# Varying a minibinder against a polysaccharide deacetylase

The target is a polysaccharide deacetylase family protein from Bacillales.

Target sequence: MNRTISYMLTASLLLAGCSAAEDAQKPKETDEVKNEKVDKEEKAAEKTTENKNEEQVEETSEDVQESVEVEQSTPQYRMKTDFSIENIENPDEKIVLLTIDDAPDKNALEMAKTLKALNVNAIFFVNGHFLDTPEEGEVLKEIHKMGFVIGNHTYNHKSLKDLSMEQQRKEIVDLNDRVEELIGERPHFFRAPFGMNTDFSKQLAADEKMLVMNWTYGYDWEQDYQSKDALADIMINTPFLRNGANLLMHDRKWTSEALRDIVKGLQDKGYKIVDPSQIETPANSETAAH

Starting binder: MRFDEDLAVYIGGFLTMFTEGGMVNILLPDDVTEDDVDRMFEAYERYKDRIEDNADDKDAMREVLEDFFEDAGMDIELEFDIQKYQ

Co-folded model of the target and the binder:
Amino acid sequence: MNRTISYMLTASLLLAGCSAAEDAQKPKETDEVKNEKVDKEEKAAEKTTENKNEEQVEETSEDVQESVEVEQSTPQYRMKTDFSIENIENPDEKIVLLTIDDAPDKNALEMAKTLKALNVNAIFFVNGHFLDTPEEGEVLKEIHKMGFVIGNHTYNHKSLKDLSMEQQRKEIVDLNDRVEELIGERPHFFRAPFGMNTDFSKQLAADEKMLVMNWTYGYDWEQDYQSKDALADIMINTPFLRNGANLLMHDRKWTSEALRDIVKGLQDKGYKIVDPSQIETPANSETAAH
Amino acid sequence: MRFDEDLAVYIGGFLTMFTEGGMVNILLPDDVTEDDVDRMFEAYERYKDRIEDNADDKDAMREVLEDFFEDAGMDIELEFDIQKYQ
């Protein structure tokens, strides 16, 4: 049984005082490994207790709503520093996360229908410029109505490092506002264009109650993998598939065509597809609704 | 500060090295020890610039990583992938 060991080279130093950064030869990181094990045991106990209460709510609609709120407020998964996902109470559970960027363009609705038919979930990271018309807005509403999680991929997909802080705010917040207008809720996941954040975009995502999320592997932009069978083969059989893999896909025709085979291939290897609504974010850790 | 762009992380049998434009994922054997991990992170400080400079060339990166693991005292069959941010 491999324990998860997380080592951070030079990154764990707090820089509250910018002028004092030179005293920061970071101490050893080994202590954090032990803390991870303690946290896992506490989370497992809390999860078990809350699940038992659900049986008593089936008698009334009000009781059902209270049970649903408790269930939705207790995350089952967390994202690690390498963007992999783990089950908080059972770190060895074989899981993967599906994510789809640049949605909704031409293929996202078909991809959502495929995933719905397979009874699995995903995050659709959406761009605001795909939501400008009523017809485009209706596509997003339909994807959300199927039960899919909507993430923020900025309004116009510009490199944030080329933008002023005010421009970054518009790209991120205007998209959250547009999504809330369309589906009645704000995104809780953020993926920057090209995966490239700024200090400001990280802080703004936190202020907007979003988890900043990149990925562990993806292949559908590589020339050799822009066909149904080649993409499905590499997404299933890459040696970098692992427990907690966070898969990057895009709203592309060949990706849409491969998606059923990808999901079935991962499930045949024993992976469960994570429900992203159960991932810990700033939004579901705020309410203390356990 | 730029040290959060020079991160290396070892989780679950994988060593991930973040570059400005992406990441390098390296699959490690099951018998990696805590001492091996310490040596890898010590060596990373000496290799991080070469890793950044070669993130666009998988053949060149292989040579860099072979040198890296030799310097870390690890004899492994190297299997790695480059994930460029798109």

Every structure and outcome here reflects how a prediction model sees the interface, not a laboratory measurement.

## 1. T16F + E79F

How does T16F + E79F affect the favourability of binding? It is predicted to fall sharply, so the starting design remains the running best.

The binder's T16, on strand 2, grazes target D82 and R242, while its loop residue E79 rests against target P239. With both changed, the binder cannot be placed reliably. Bulky rings may suit these partly polar surroundings poorly, though either change could be responsible.

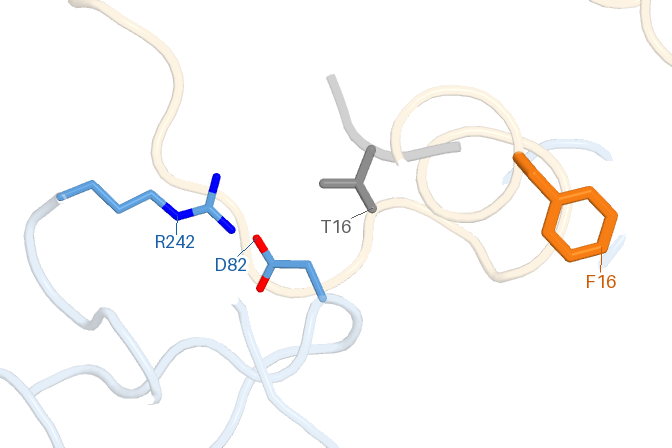
T16F overlaid on the earlier pose near target D82 and R242, with the old side chain gray, the new one orange and target residues blue. Dashes in these pictures mark polar contacts in a single prediction; a bond that most other predictions lack is treated as absent in the text.

## 2. M23L + L27F

Does M23L + L27F loosen the binder's hold? Yes, the predicted hold is much weaker, and the candidate is dropped.

On binder strand 3, M23 lies against target W215, and L27 brushes target P239 and F240. The candidate has no dependable pose. Branched leucine may fit the tryptophan less well than flexible methionine, or the new phenylalanine may crowd its neighbours.

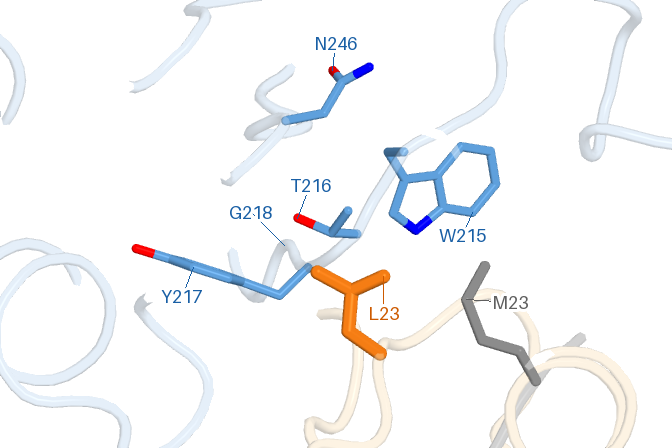
M23L overlaid on the earlier pose, with target W215, T216 and Y217.

## 3. Y10F + Y44L

Does the binder attach better after Y10F + Y44L? No, it is predicted to attach far less well, and neither change stays.

Binder Y10, on strand 1, skims target Y7, and binder Y44, on helix 1, leans on target L9. The changes remove both hydroxyls and one aromatic ring, but without a trustworthy pose it is unclear which loss matters.

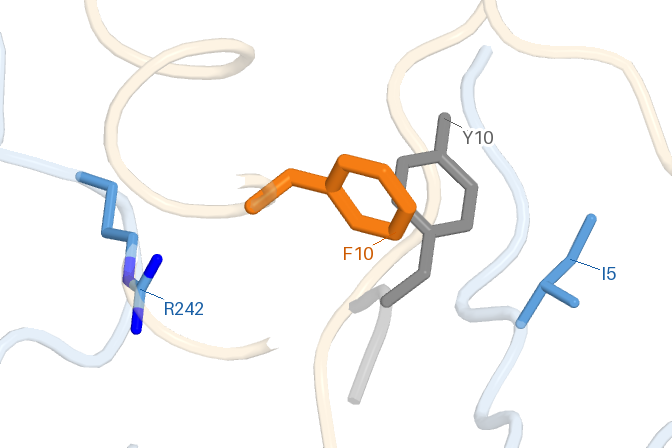
Y10F overlaid on the earlier pose, with target I5 and R242.

## 4. F14V + D81E

What does F14V + D81E do to the favourability of binding? It goes down in the prediction, so the running best stands.

Binder F14, on strand 2, sits against target F240 and R242. Binder D81, on strand 4, hydrogen-bonds to target Y219 and also touches F240. One side chain shrinks and the other lengthens, and the resulting placement is too uncertain to separate their effects.

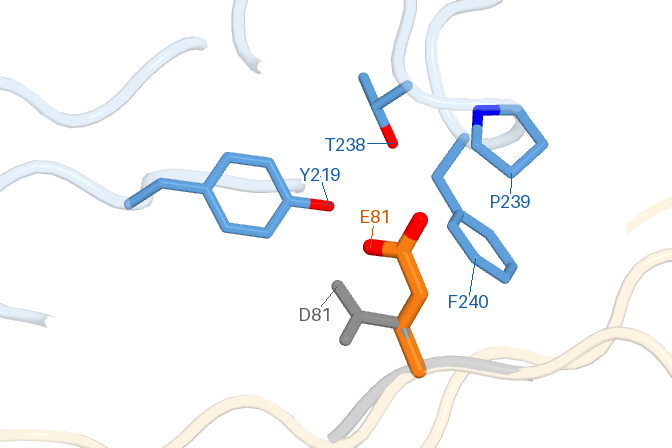
D81E overlaid on the earlier pose, with target Y219, P239 and F240.

## 5. F3I + A8M

Is the hold reduced by F3I + A8M? No, the modelled hold is about the same, and the running best is unchanged.

The binder's loop residue F3 has no steady partner, whereas isoleucine reaches target L9 in a shifted pose. On binder strand 1, A8 lightly touches target Y7, M8 and L9, but its replacement makes no lasting contact. The gain and loss may cancel.

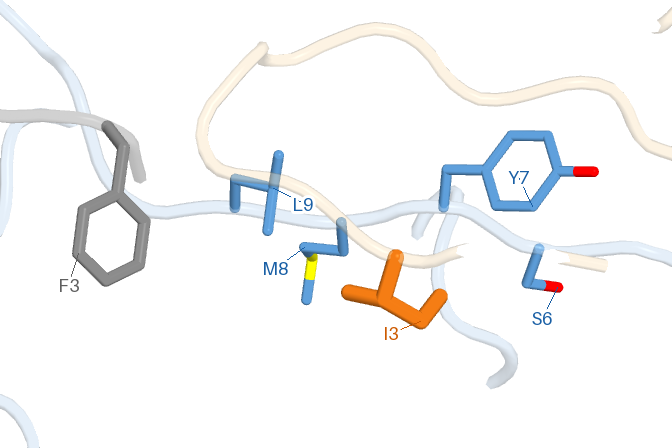
F3I near target Y7, M8 and L9, with the old binder overlaid on the new pose.

## 6. E20I + Q86I

Does E20I + Q86I improve attachment? No, computed attachment is far poorer, and both changes are discarded.

In the binder's loops, E20 just reaches target M196, and the terminal Q86 lies against target W221. No convincing pose emerges with the isoleucines. Although both partners are hydrophobic, these loop positions may be exposed enough to prefer polar side chains.

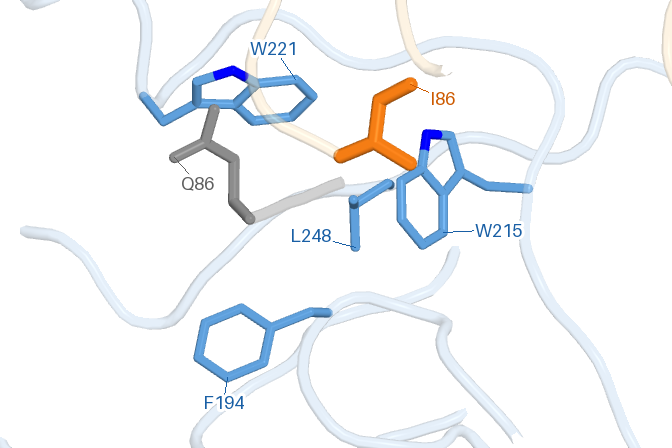
Q86I overlaid on the earlier pose, with target F194, W215 and W221.

## 7. D4A + E79D

How does the favourability of binding respond to D4A + E79D? It is predicted to decline, so the starting design stays.

The binder's loop residue D4 forms a salt bridge with target K202, which alanine cannot make. Shortening binder E79 may also pull it away from target P239. Either could explain the decline, but the candidate gives no reliable pose to check.

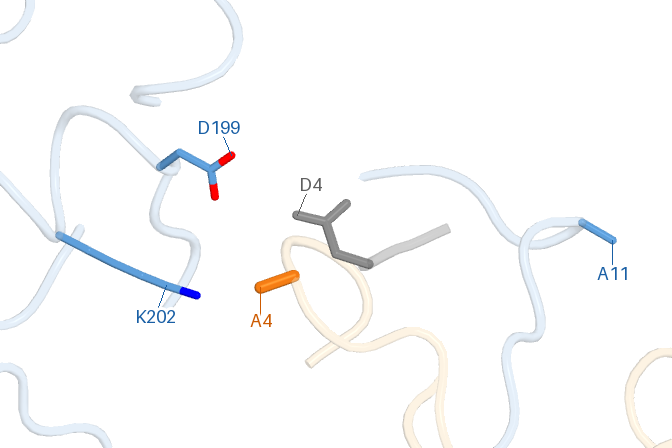
D4A with target A11, D199 and K202.

## 8. Y10R + F14W

Does Y10R + F14W weaken the hold? Yes, the predicted hold is reduced, and the pair is set aside.

Binder Y10 only grazes target Y7, while binder F14 meets target F240 and R242. Arginine adds a positive charge and tryptophan adds bulk. The binder's placement becomes uncertain, perhaps because the larger ring does not fit, although the charge could matter too.

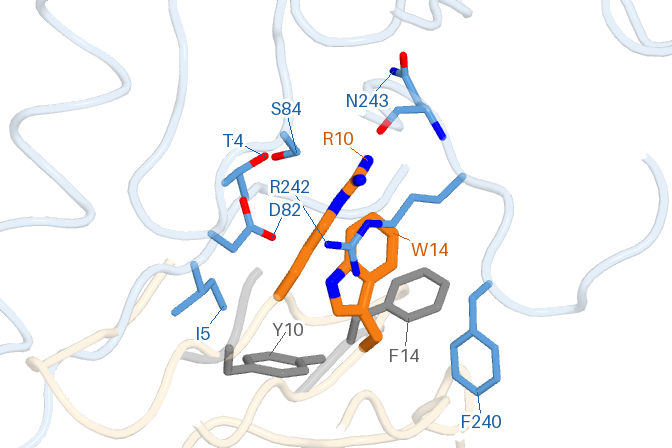
Y10R + F14W overlaid on the earlier pose, with target I5, D82, F240 and R242.

## 9. F3E + F18R

Is attachment better with F3E + F18R? Yes, it is predicted to be far better, and this candidate becomes the running best.

On binder strand 2, R18 keeps the contact F18 makes with target F83 and adds a hydrogen bond to the backbone of target T81. The pose shifts: binder E20 meets target K161, binder Q83 hydrogen-bonds to target W215, and binder Y85 reaches target H250.

Binder position 3 has no steady target contact before or after. It is tempting to credit the arginine, but this pair does not isolate it.

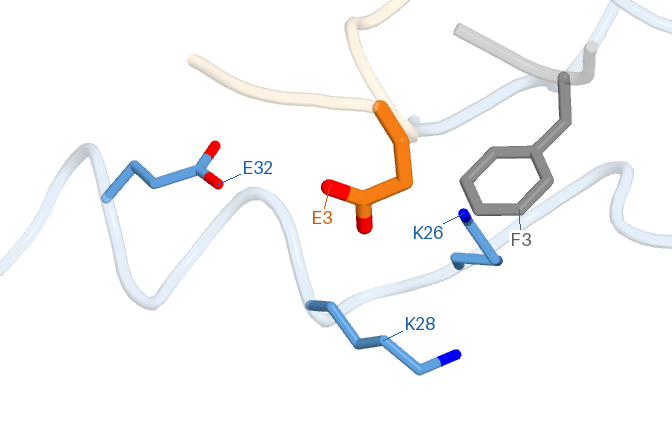
F3E with target K26, K28 and E32, the old binder overlaid on the new pose.

## 10. L7F + D81E

Which way does L7F + D81E move the favourability of binding? Down, according to the prediction, so neither change is kept.

Binder position 7, on strand 1, makes no lasting target contact with either side chain. Binder E81 keeps aspartate's hydrogen bond to target Y219 and its packing against Y219 and F240. The binder adopts a different pose, but these local contacts do not explain the loss.

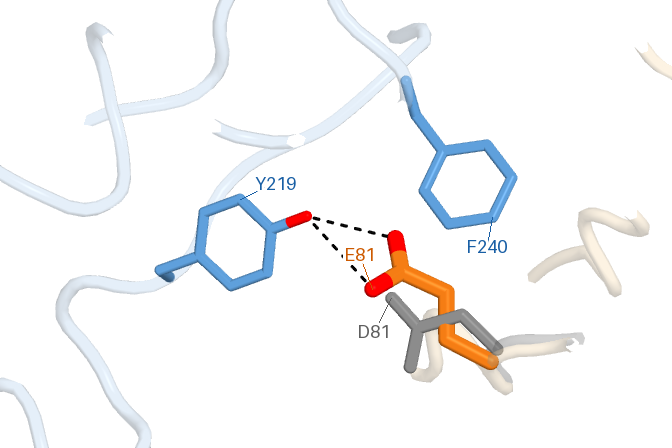
D81E near target Y219 and F240, with the old binder overlaid on the new pose.

## 11. F14V + R18F

Does F14V + R18F reduce the binder's hold? No, the predicted hold becomes firmer, giving a new running best that also retains F3E.

Binder V14 still touches target F240 and R242. The restored binder F18 gives up the hydrogen bond to target T81 and lies against D82 and F83. As the pose shifts, binder V9 meets target T4, and binder Y10 contacts target M1 and pairs backbone to backbone with target R3. Binder Y85 loses a hydrogen bond to target R252.

Arginine at binder position 18 is therefore dispensable here. The smaller valine may help strand 1 settle against the target's N-terminus. Its poor showing in candidate 4 could reflect the accompanying D81E or the absence of F3E.

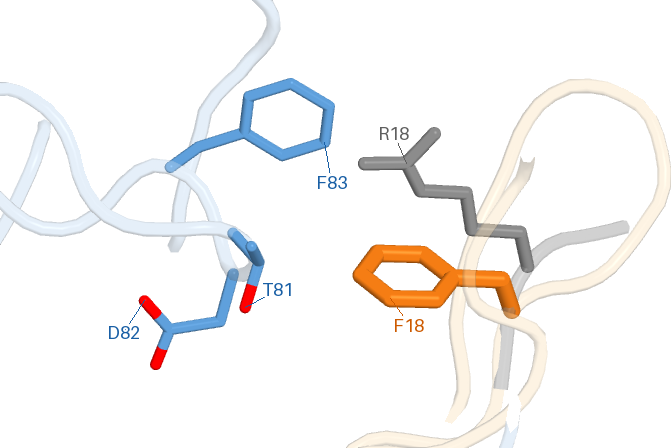
R18F with target T81, D82 and F83.

## 12. D6E + L27F

After D6E + L27F, does the binder attach better? No, modelled attachment is far worse, and the running best stays.

Binder loop residue D6 skims target I5 and S6, whereas E6 rests on target Y7 and T81. Binder F27 adds target P239 to leucine's contact with F240. Elsewhere, binder Y10 and V37 lose target M1, and binder F41 loses target I5. The local gains seem to cost part of the grip on the N-terminus.

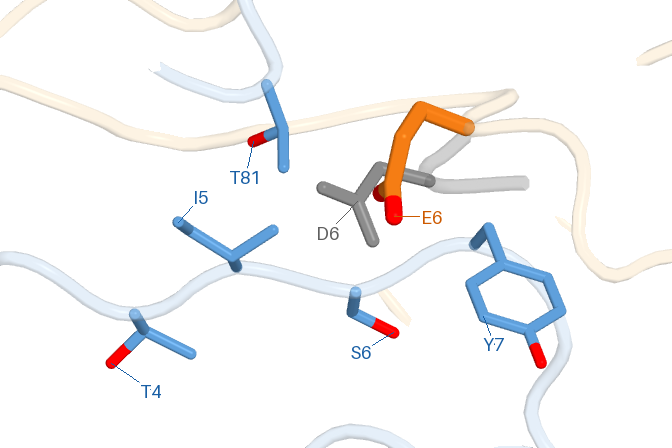
D6E with target I5, S6, Y7 and T81.

## 13. M17L + I26V

How is the favourability of binding affected by M17L + I26V? It is predicted to stay about level, and the changes are not carried forward.

Binder position 17, on strand 2, has no steady target partner in either form, and position 26, on strand 3, only brushes target F240 in both. The pose shifts and binder E45 loses its hydrogen bond to target Y7. These conservative swaps are probably tolerated because both lie outside the main contacts.

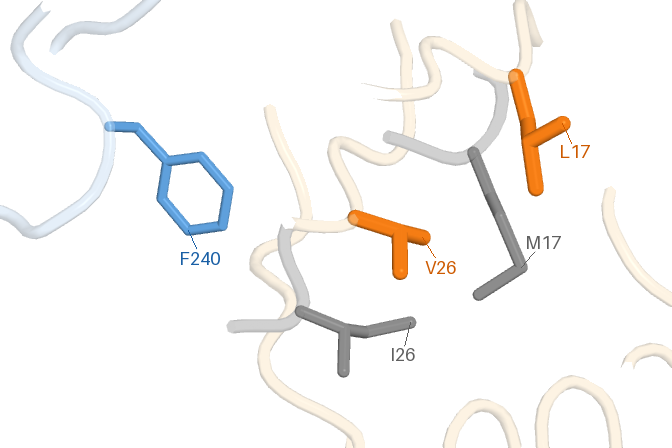
M17L + I26V with target F240.

## 14. E5Y + E20Q

Does the hold suffer with E5Y + E20Q? Yes, it is predicted to weaken greatly, and the candidate is dropped.

Binder loop residue E5 grazes target S6, Y7 and K202. Binder E20 lies against target M196 and forms a salt bridge with K161. Both changes remove a negative charge near a lysine, which may be why no dependable pose remains.

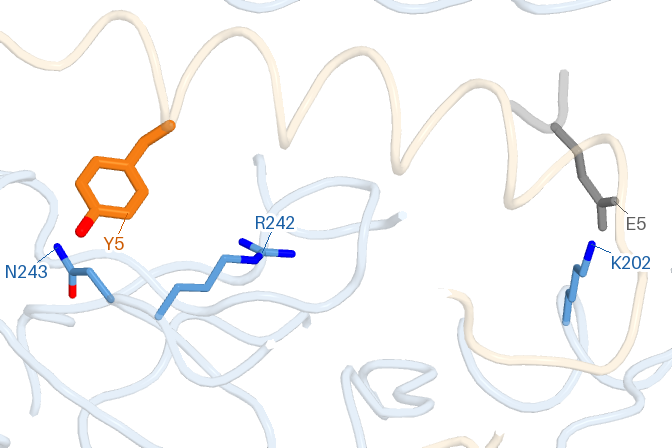
E5Y overlaid on the earlier pose, with target K202, R242 and N243.

## What this target wants

The overall best is candidate 11: MREDEDLAVYIGGVLTMFTEGGMVNILLPDDVTEDDVDRMFEAYERYKDRIEDNADDKDAMREVLEDFFEDAGMDIELEFDIQKYQ

It differs from the start only by F3E + F14V, yet is predicted to bind far better. Neither change is tested alone, and direct contacts do not explain any contribution from binder E3.

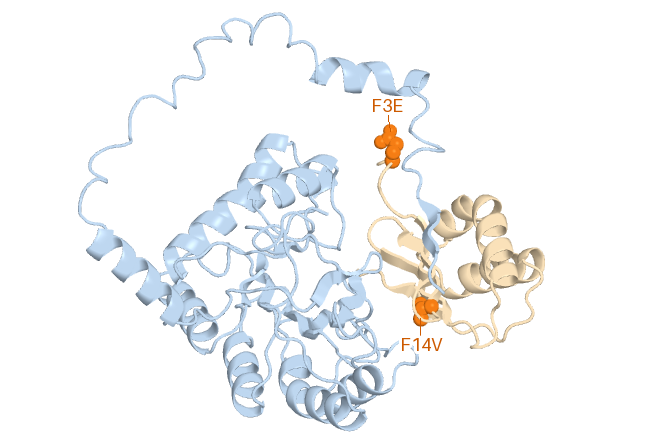
The final complex, with the target pale blue, the binder pale orange and the side chains of F3E + F14V as orange spheres.

The predictions favor hydrophobic side chains against the target's aromatic residues: binder V14 and L27 on target F240, binder F18 on target F83, binder M23 on target W215, and binder Y85 among target F194, W215, W221 and H250. Polar side chains supply hydrogen bonds alongside, from binder N25 and Q83 to the backbone of target T216 and G218, and from binder D81 to target Y219.

They also favor a grip on the target's N-terminus. Binder A8 and Y10 pair with the backbone of target I5 and R3, while V37, F41 and Y44 of the binder's helix offer that stretch a nonpolar surface. Acidic side chains suit binder positions 20 and 38, which form salt bridges with target K161 and R3.

Because every change comes paired, the warnings are tentative. The predictions lean against removing the binder's loop acids at 4, 5 and 20, putting tryptophan at 14 or phenylalanine at 27, lengthening D6 or D81, and replacing Y10 or E79. They favor keeping the whole interface seated over adding contacts at one spot.